# Editing a minibinder against a 4Fe-4S ferredoxin-type protein

The binder covers a surface where hydrophobic side chains and lysines from a helical stretch near the target's C-terminus lie alongside a cysteine-bearing loop. The target is a 4Fe-4S ferredoxin-type domain-containing protein from Gammaproteobacteria. Every effect described comes from a computed assessment of a predicted interface, so neither structures nor outcomes are measured.

Target sequence: MYFEKLNSLYSEKCVYCGMCLEHCPTYAVTKNESESPRGRISLISALNNGDLEVNIRSLTHINNCVLCLSCQKTCPANVNFQNIMETFRNKNFKNLSHKTKISLFINKVHMILKITFHKIKLL

Starting binder: DEKEIVILQAIFFIIKLILSPEEEKQDLYASIAINMLDTLIDYKKGKISEKEAIKIIEELLKKL

Structure prediction before any mutation:
């Protein structure tokens, strides 16, 4: 309850300005809003409010974030992105089936490889 | 040569990510690798000096 209230307050600070998009490695390689910091905030808000049922696609997008925090560093509204992500993951990732956890891991490794190759090409 | 060393270190952290059973370490290794590559890109583009790039990489490695 207490941590859920704090998490809600952080999510409501987001004004969806898009300053985070250019700093997010998962957004850079996908151009998918759900793989962006503000998109993840929206997914978490919808899942926490019950507007969206927990589902594998939403969990995949949330899990693909590597918590580099480049978005938080540049956020003009000072959204505590780390707290939003860690609070949601601690609540919702513990009771997942073994098969679901493996699927999330494979997708995350794939995403990280895409980011790594993309950045190596820029060198 | 220094560029190649940083790239090899980033690849090494990606390998450690794949072999790591701990979820917390996975994000740490990925974050370090990505930030090392971004630091090299920023240096190549002239956004930061060599001295600044070295300092950033040293700070990233301290997170281990």
């Amino acid at each position: 309850m207490y941590f859920e209230k704090l998490n809600s307050l952080y999510s409501e600070k987001c004004v969806y300005c898009g300053m985070c998009l250019e700093h997010c490695p998962t957004y850079a390689v996908t151009k998918n809003e759900s793989e962006s910091p503000r998109g993840r905030i929206s997914l978490i808000s919808a899942l926490n409010n019950g507007d969206l049922e927990v589902n594998i696609r939403s969990l995949t997008h949330i899990n693909n974030c590597v918590l580099c925090l480049s978005c938080q560093k540049t956020c003009p509204a000072n959204v505590n992105f780390q707290n939003i992500m860690e609070t949601f993951r601690n609540k919702n990732f513990k009771n997942l089936s073994h098969k679901t956890k493996i699927s999330l891991f494979i997708n995350k490794v794939h995403m990280i490889l895409k980011i790594t190759f993309h950045k190596i090409k820029l060198l | 040569d220094e560029k190649e060393i940083v790239i090899l270190q980033a690849i090494f952290f990606i390998i450690k990510l794949i072999l790591s059973p701990e979820e917390e370490k996975q994000d740490l290794y990925a974050s370090i690798a990505i930030n090392m590559l971004d630091t090299l890109i920023d240096y190549k583009k002239g956004k930061i000096s060599e001295k600044e790039a070295i300092k950033i990489i040293e700070e990233l490695l301290k997170k281990l």

The 64-residue binder meets the target mainly through its second helix, with support from the first. Each candidate applies its edits to the running best, initially the starting binder. Residues numbered above 64 belong to the target, and lower numbers to the binder unless marked otherwise.

## 1. Q9E + D27E + L40I

In helix 2, D27 rests against target V66 and forms salt bridges with R89 and K108, while L40 touches L123. Q9, in helix 1, has no consistent partner. The candidate is predicted to bind much more weakly. It has no reliable placement on the target, so contacts cannot identify the cause.

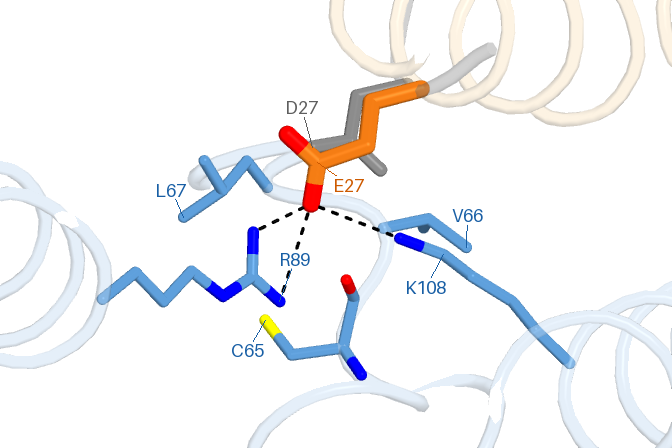
D27E near target V66, R89 and K108, with the old side chain gray, the new one orange and target residues blue. The close-ups each come from a single predicted structure, whose polar contacts are dashed; the discussion ignores those that don't recur across predictions.

## 2. L17Q + D27N + A30I

L17 in helix 1 touches target I112, D27 pairs with R89 and K108, and A30 lies against V66 and I112. Predicted binding is far weaker. Q17 leaves I112, N27 trades the salt bridges for a hydrogen bond to K108, and I30 keeps alanine's partners. Q26 and L37 also lose contacts, suggesting that bulk at 30 or polarity at 17 disturbs the fit.

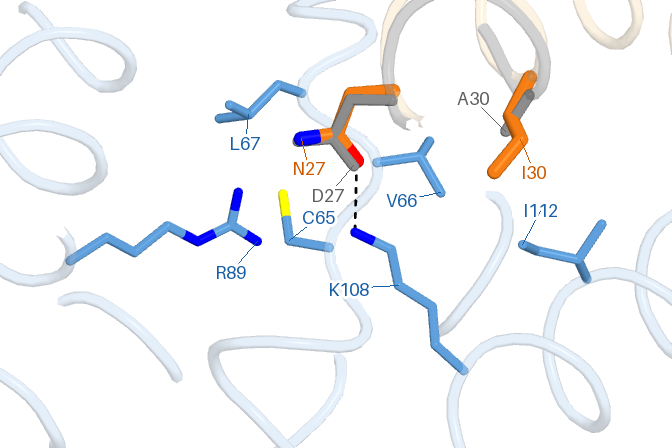
D27N + A30I with target V66, R89, K108 and I112.

## 3. A30G + L61I

A30 presents its methyl group to target V66 and I112, whereas L61 in helix 3 makes no lasting contact. This candidate is predicted to bind more tightly and becomes the running best. G30 only grazes V66, but E23 gains a salt bridge to R89 and S31 reaches C68. Removing the methyl may let helix 2 settle closer, although neither edit is tested alone.

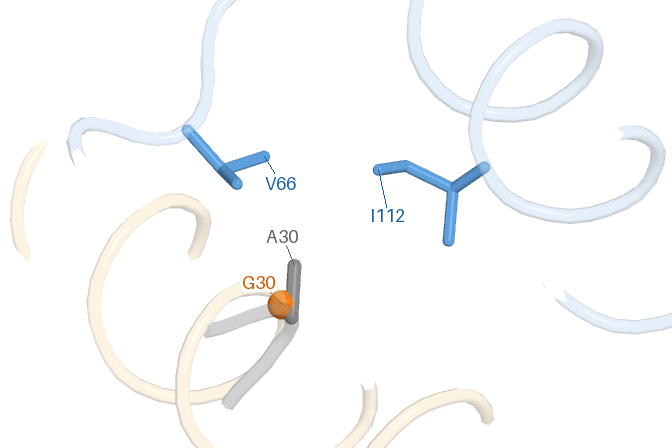
A30G beside target V66 and I112.

## 4. D27M + I41Q + K44W

D27 holds its two salt bridges. Farther along helix 2, I41 meets target K119, L122 and L123, and K44 hydrogen-bonds to the backbone of both leucines. Much weaker binding is predicted, and no dependable bound arrangement emerges. The edits plausibly mismatch both ends of the site, replacing two charged groups with hydrophobic ones and making a hydrophobic contact polar.

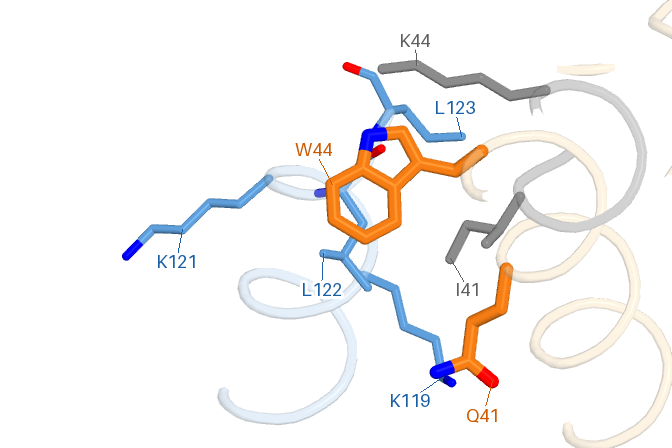
I41Q + K44W, overlaid on the earlier design's pose, with target K119, L122 and L123.

## 5. D27M + S31L + D38E

All three positions lie on helix 2: D27 pairs with target R89 and K108, S31 touches C68, and D38 forms a salt bridge with K119. The result is predicted to bind far more weakly. Its position on the target is uncertain, so crowding of the loop by methionine and leucine is only one possibility.

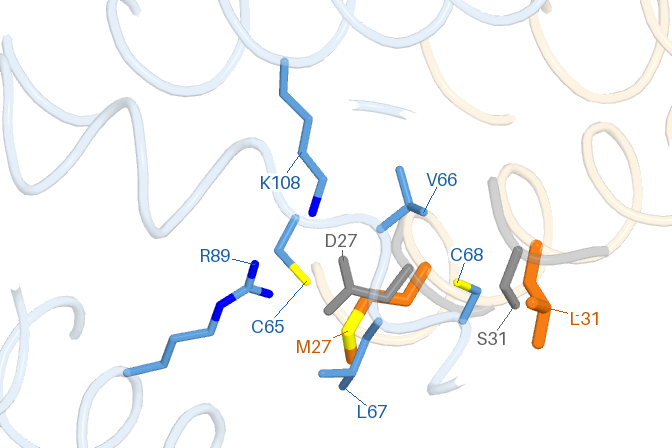
D27M + S31L with target V66, C68, R89 and K108.

## 6. L17I + E23K + I41V

L17 contacts target I112, E23 pairs with R89 and leans on F93, and I41 touches K119, L122 and L123. The candidate is predicted to bind more weakly. I17 merely brushes the target, K23 keeps only F93, and V41 loses K119. New contacts elsewhere apparently cannot offset thinner packing and a positive charge near arginine.

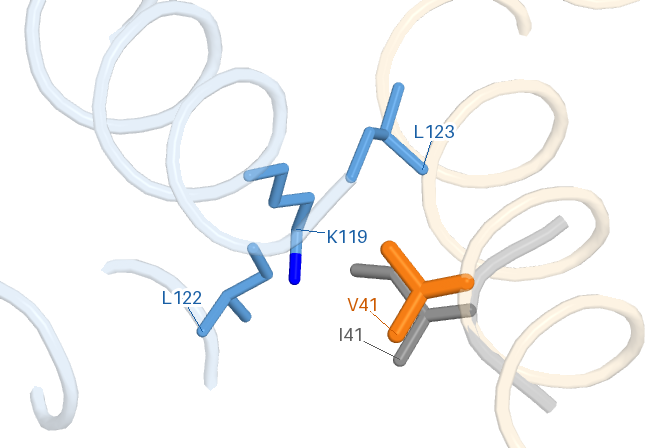
I41V beside target K119, L122 and L123.

## 7. I7Q + L17F + E23K

In helix 1, I7 touches target L123 and L17 touches I112, while E23 supplies a salt bridge to R89. The prediction is for much weaker binding. Q7 still reaches L123 and F17 spreads over K108, V109 and I112, but K23 loses R89. Charge reversal is again a suspect, though the contacts do not explain the size of the drop.

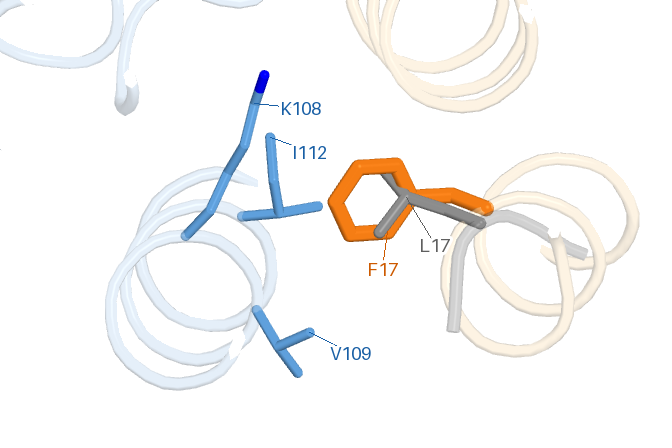
L17F with target K108, V109 and I112.

## 8. E23P + D27E + N35Q

E23 and D27 both pair with target R89, D27 also engages K108, and N35 has no regular partner. Together the edits are predicted to weaken binding greatly. P23 loses R89 and F93, and Q35 remains unengaged. E27 keeps R89 and reaches the L67 backbone but gives up K108. Lost charge pairing may be responsible, and proline could also alter the helix.

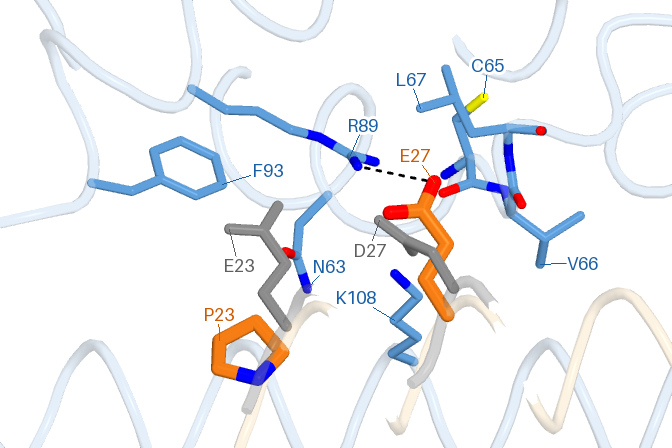
E23P + D27E with target L67, R89, F93 and K108.

## 9. D27T + L37I

D27 bridges target R89 and K108, and L37, in helix 2, lies across T116, K119 and I120. This pair is predicted to bind more weakly. T27 replaces the salt bridges with hydrogen bonds, I37 misses I120, and contacts with target P25 and C68 disappear. Both new side chains branch close to the backbone, which may shift how the helix sits.

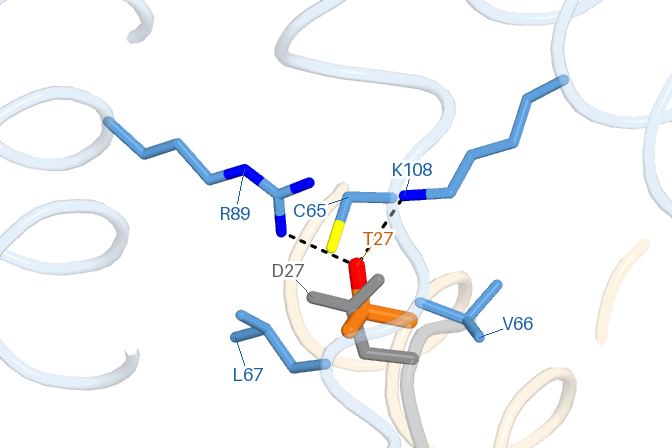
D27T among target V66, L67, R89 and K108.

## 10. L17V + L37F

Both leucines face the target's helical stretch, L17 at I112 and L37 at T116, K119 and I120. Predicted binding is essentially unchanged, and the running best stands. V17 retains I112, while F37 keeps leucine's partners and adds L123. These positions may tolerate some hydrophobic substitutions, or the two effects may cancel.

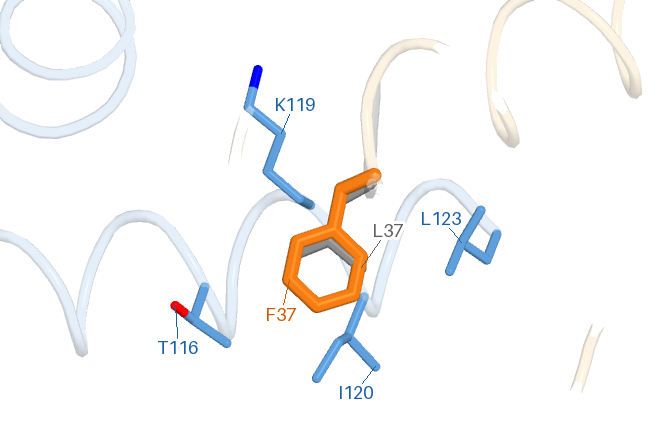
L37F with target T116, K119, I120 and L123.

## 11. L17M + D27N + D38N

L17 rests on target I112, D27 forms salt bridges with R89 and K108, and D38 forms one with K119. Tighter binding is predicted, and all three edits carry forward. M17 adds contact with K108, while N27 and N38 hydrogen-bond to K108 and K119 respectively. Neutral amides may cost less to remove from water than acids. D27N also appears in candidate 2, so context evidently matters: here position 17 stays hydrophobic, 30 is small, and E23 pairs with R89.

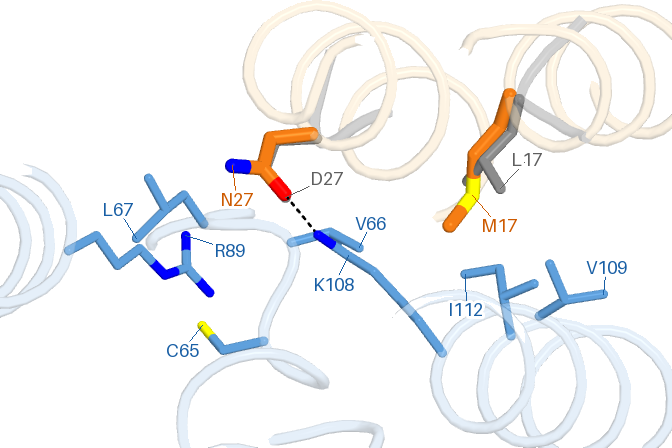
L17M + D27N with target V66, R89, K108 and I112.

## 12. I18M + N27L

I18 in helix 1 touches target V109, and N27 sits against V66 while hydrogen-bonding to K108. The candidate is predicted to bind much more weakly. M18 keeps V109 and adds L113, whereas L27 shifts to L67 and R89. Leucine's side chain cannot hydrogen-bond, so depriving K108 of its polar partner is a likely cost, though I18M may contribute.

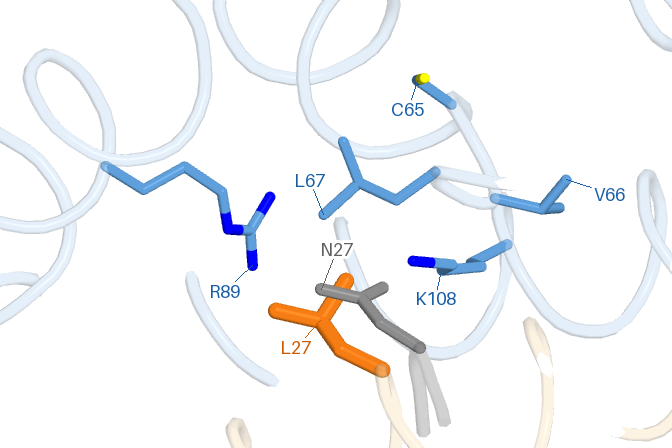
N27L near target V66, L67, R89 and K108.

## 13. I34F + N35L + L37V

Midway along helix 2, I34 nestles among target P25, I112 and I115, N35 skims C68 and S70, and L37 meets T116 and K119. Predicted binding falls sharply. No trustworthy complex is available to inspect, but phenylalanine could be too large for its space and valine too short.

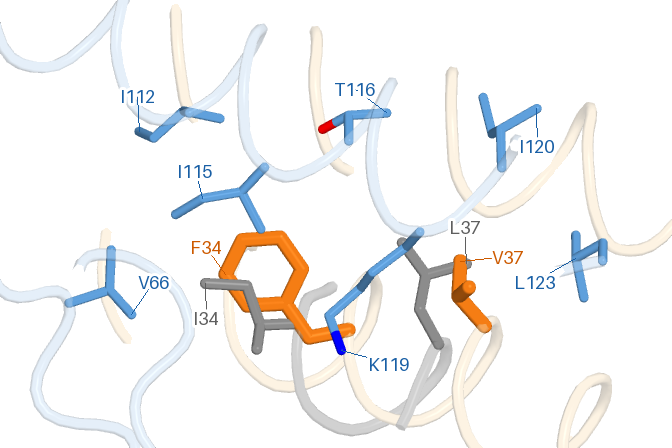
I34F + L37V with target I112, I115, T116 and K119.

## 14. I14F + L37V

I14 in helix 1 contacts target I112, and L37 contacts T116 and K119. This candidate is expected to bind far more weakly, and its placement is unresolved. L37V, shared with candidate 13, comes under suspicion because valine is shorter and less suited to helices, but crowding by F14 could also matter.

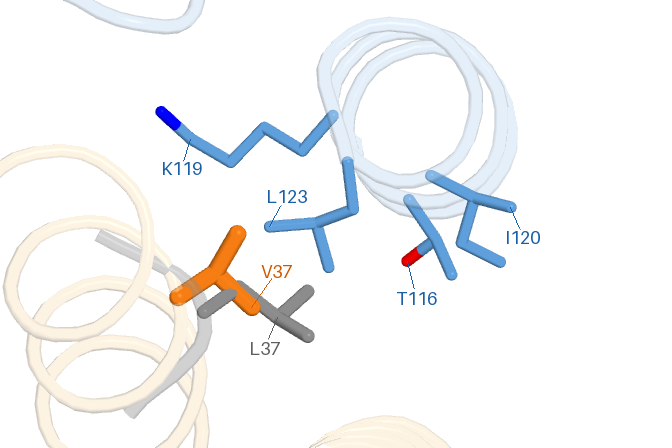
L37V beside target T116, K119, I120 and L123.

## 15. S20N + E23A + I34A

S20, in a binder loop, grazes target F105. E23 engages R89 and F93, and I34 contacts target P25, I112 and I115. Binding is predicted to be much weaker, with no well-defined complex. The alanines remove a charged group and hydrophobic bulk, either of which could account for the loss.

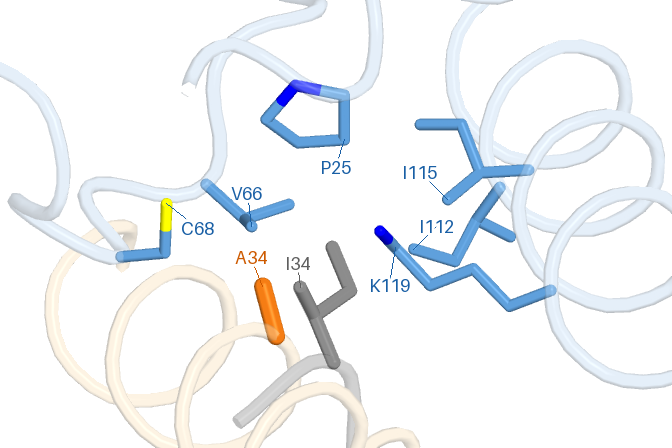
I34A, overlaid on the earlier design's pose, with target P25, I112 and I115.

## 16. L8K + M17L + A33L

M17 touches target K108 and I112, while L8 in helix 1 and A33 in helix 2 have no persistent partners. The candidate is predicted to bind more tightly and becomes the running best. K8 stays off the target, L17 keeps I112, and L33 lightly brushes I112 and T116. I14 moves from I112 to L113 and T116, and E23 regains packing against R89. The larger residue at 33 may adjust how the helices sit, but the contacts single out no cause.

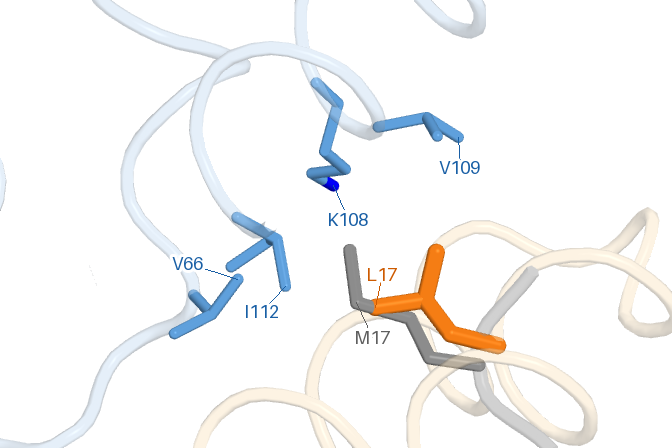
M17L with target V66, K108, V109 and I112.

## The final design

The overall best is candidate 16, which carries L8K + D27N + A30G + A33L + D38N + L61I and is predicted to bind much more tightly than the start. Position 17 has returned to leucine.

Final binder: DEKEIVIKQAIFFIIKLILSPEEEKQNLYGSILINMLNTLIDYKKGKISEKEAIKIIEELIKKL

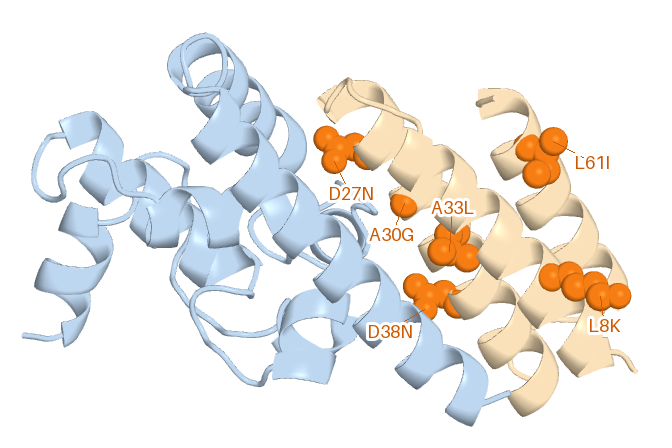
The final complex, with the target pale blue, the binder pale orange and side chains that differ from the start as orange spheres.

## What this target wants from a binder

The predictions favor a hydrophobic face along the target's C-terminal stretch. Binder I14, L17 and I18 cover target V109, I112, L113 and T116. I34 fits against target P25, C68 and I115, while L37 and I41 continue the contact toward L123, whose backbone hydrogen-bonds with K44.

Around that face, they favor polar partners for the target's basic residues: glutamate at 23 for R89, and asparagines at 27 and 38 for K108 and K119. Not every positive charge appears to need a salt bridge. Position 30, facing V66, seems best kept very small.

Candidates predicted to bind more weakly suggest avoiding the loss of glutamate at 23, long or hydrophobic residues at 27, large size changes at 34, and valine or isoleucine at 37. Because every candidate combines edits, each of these preferences remains an inference.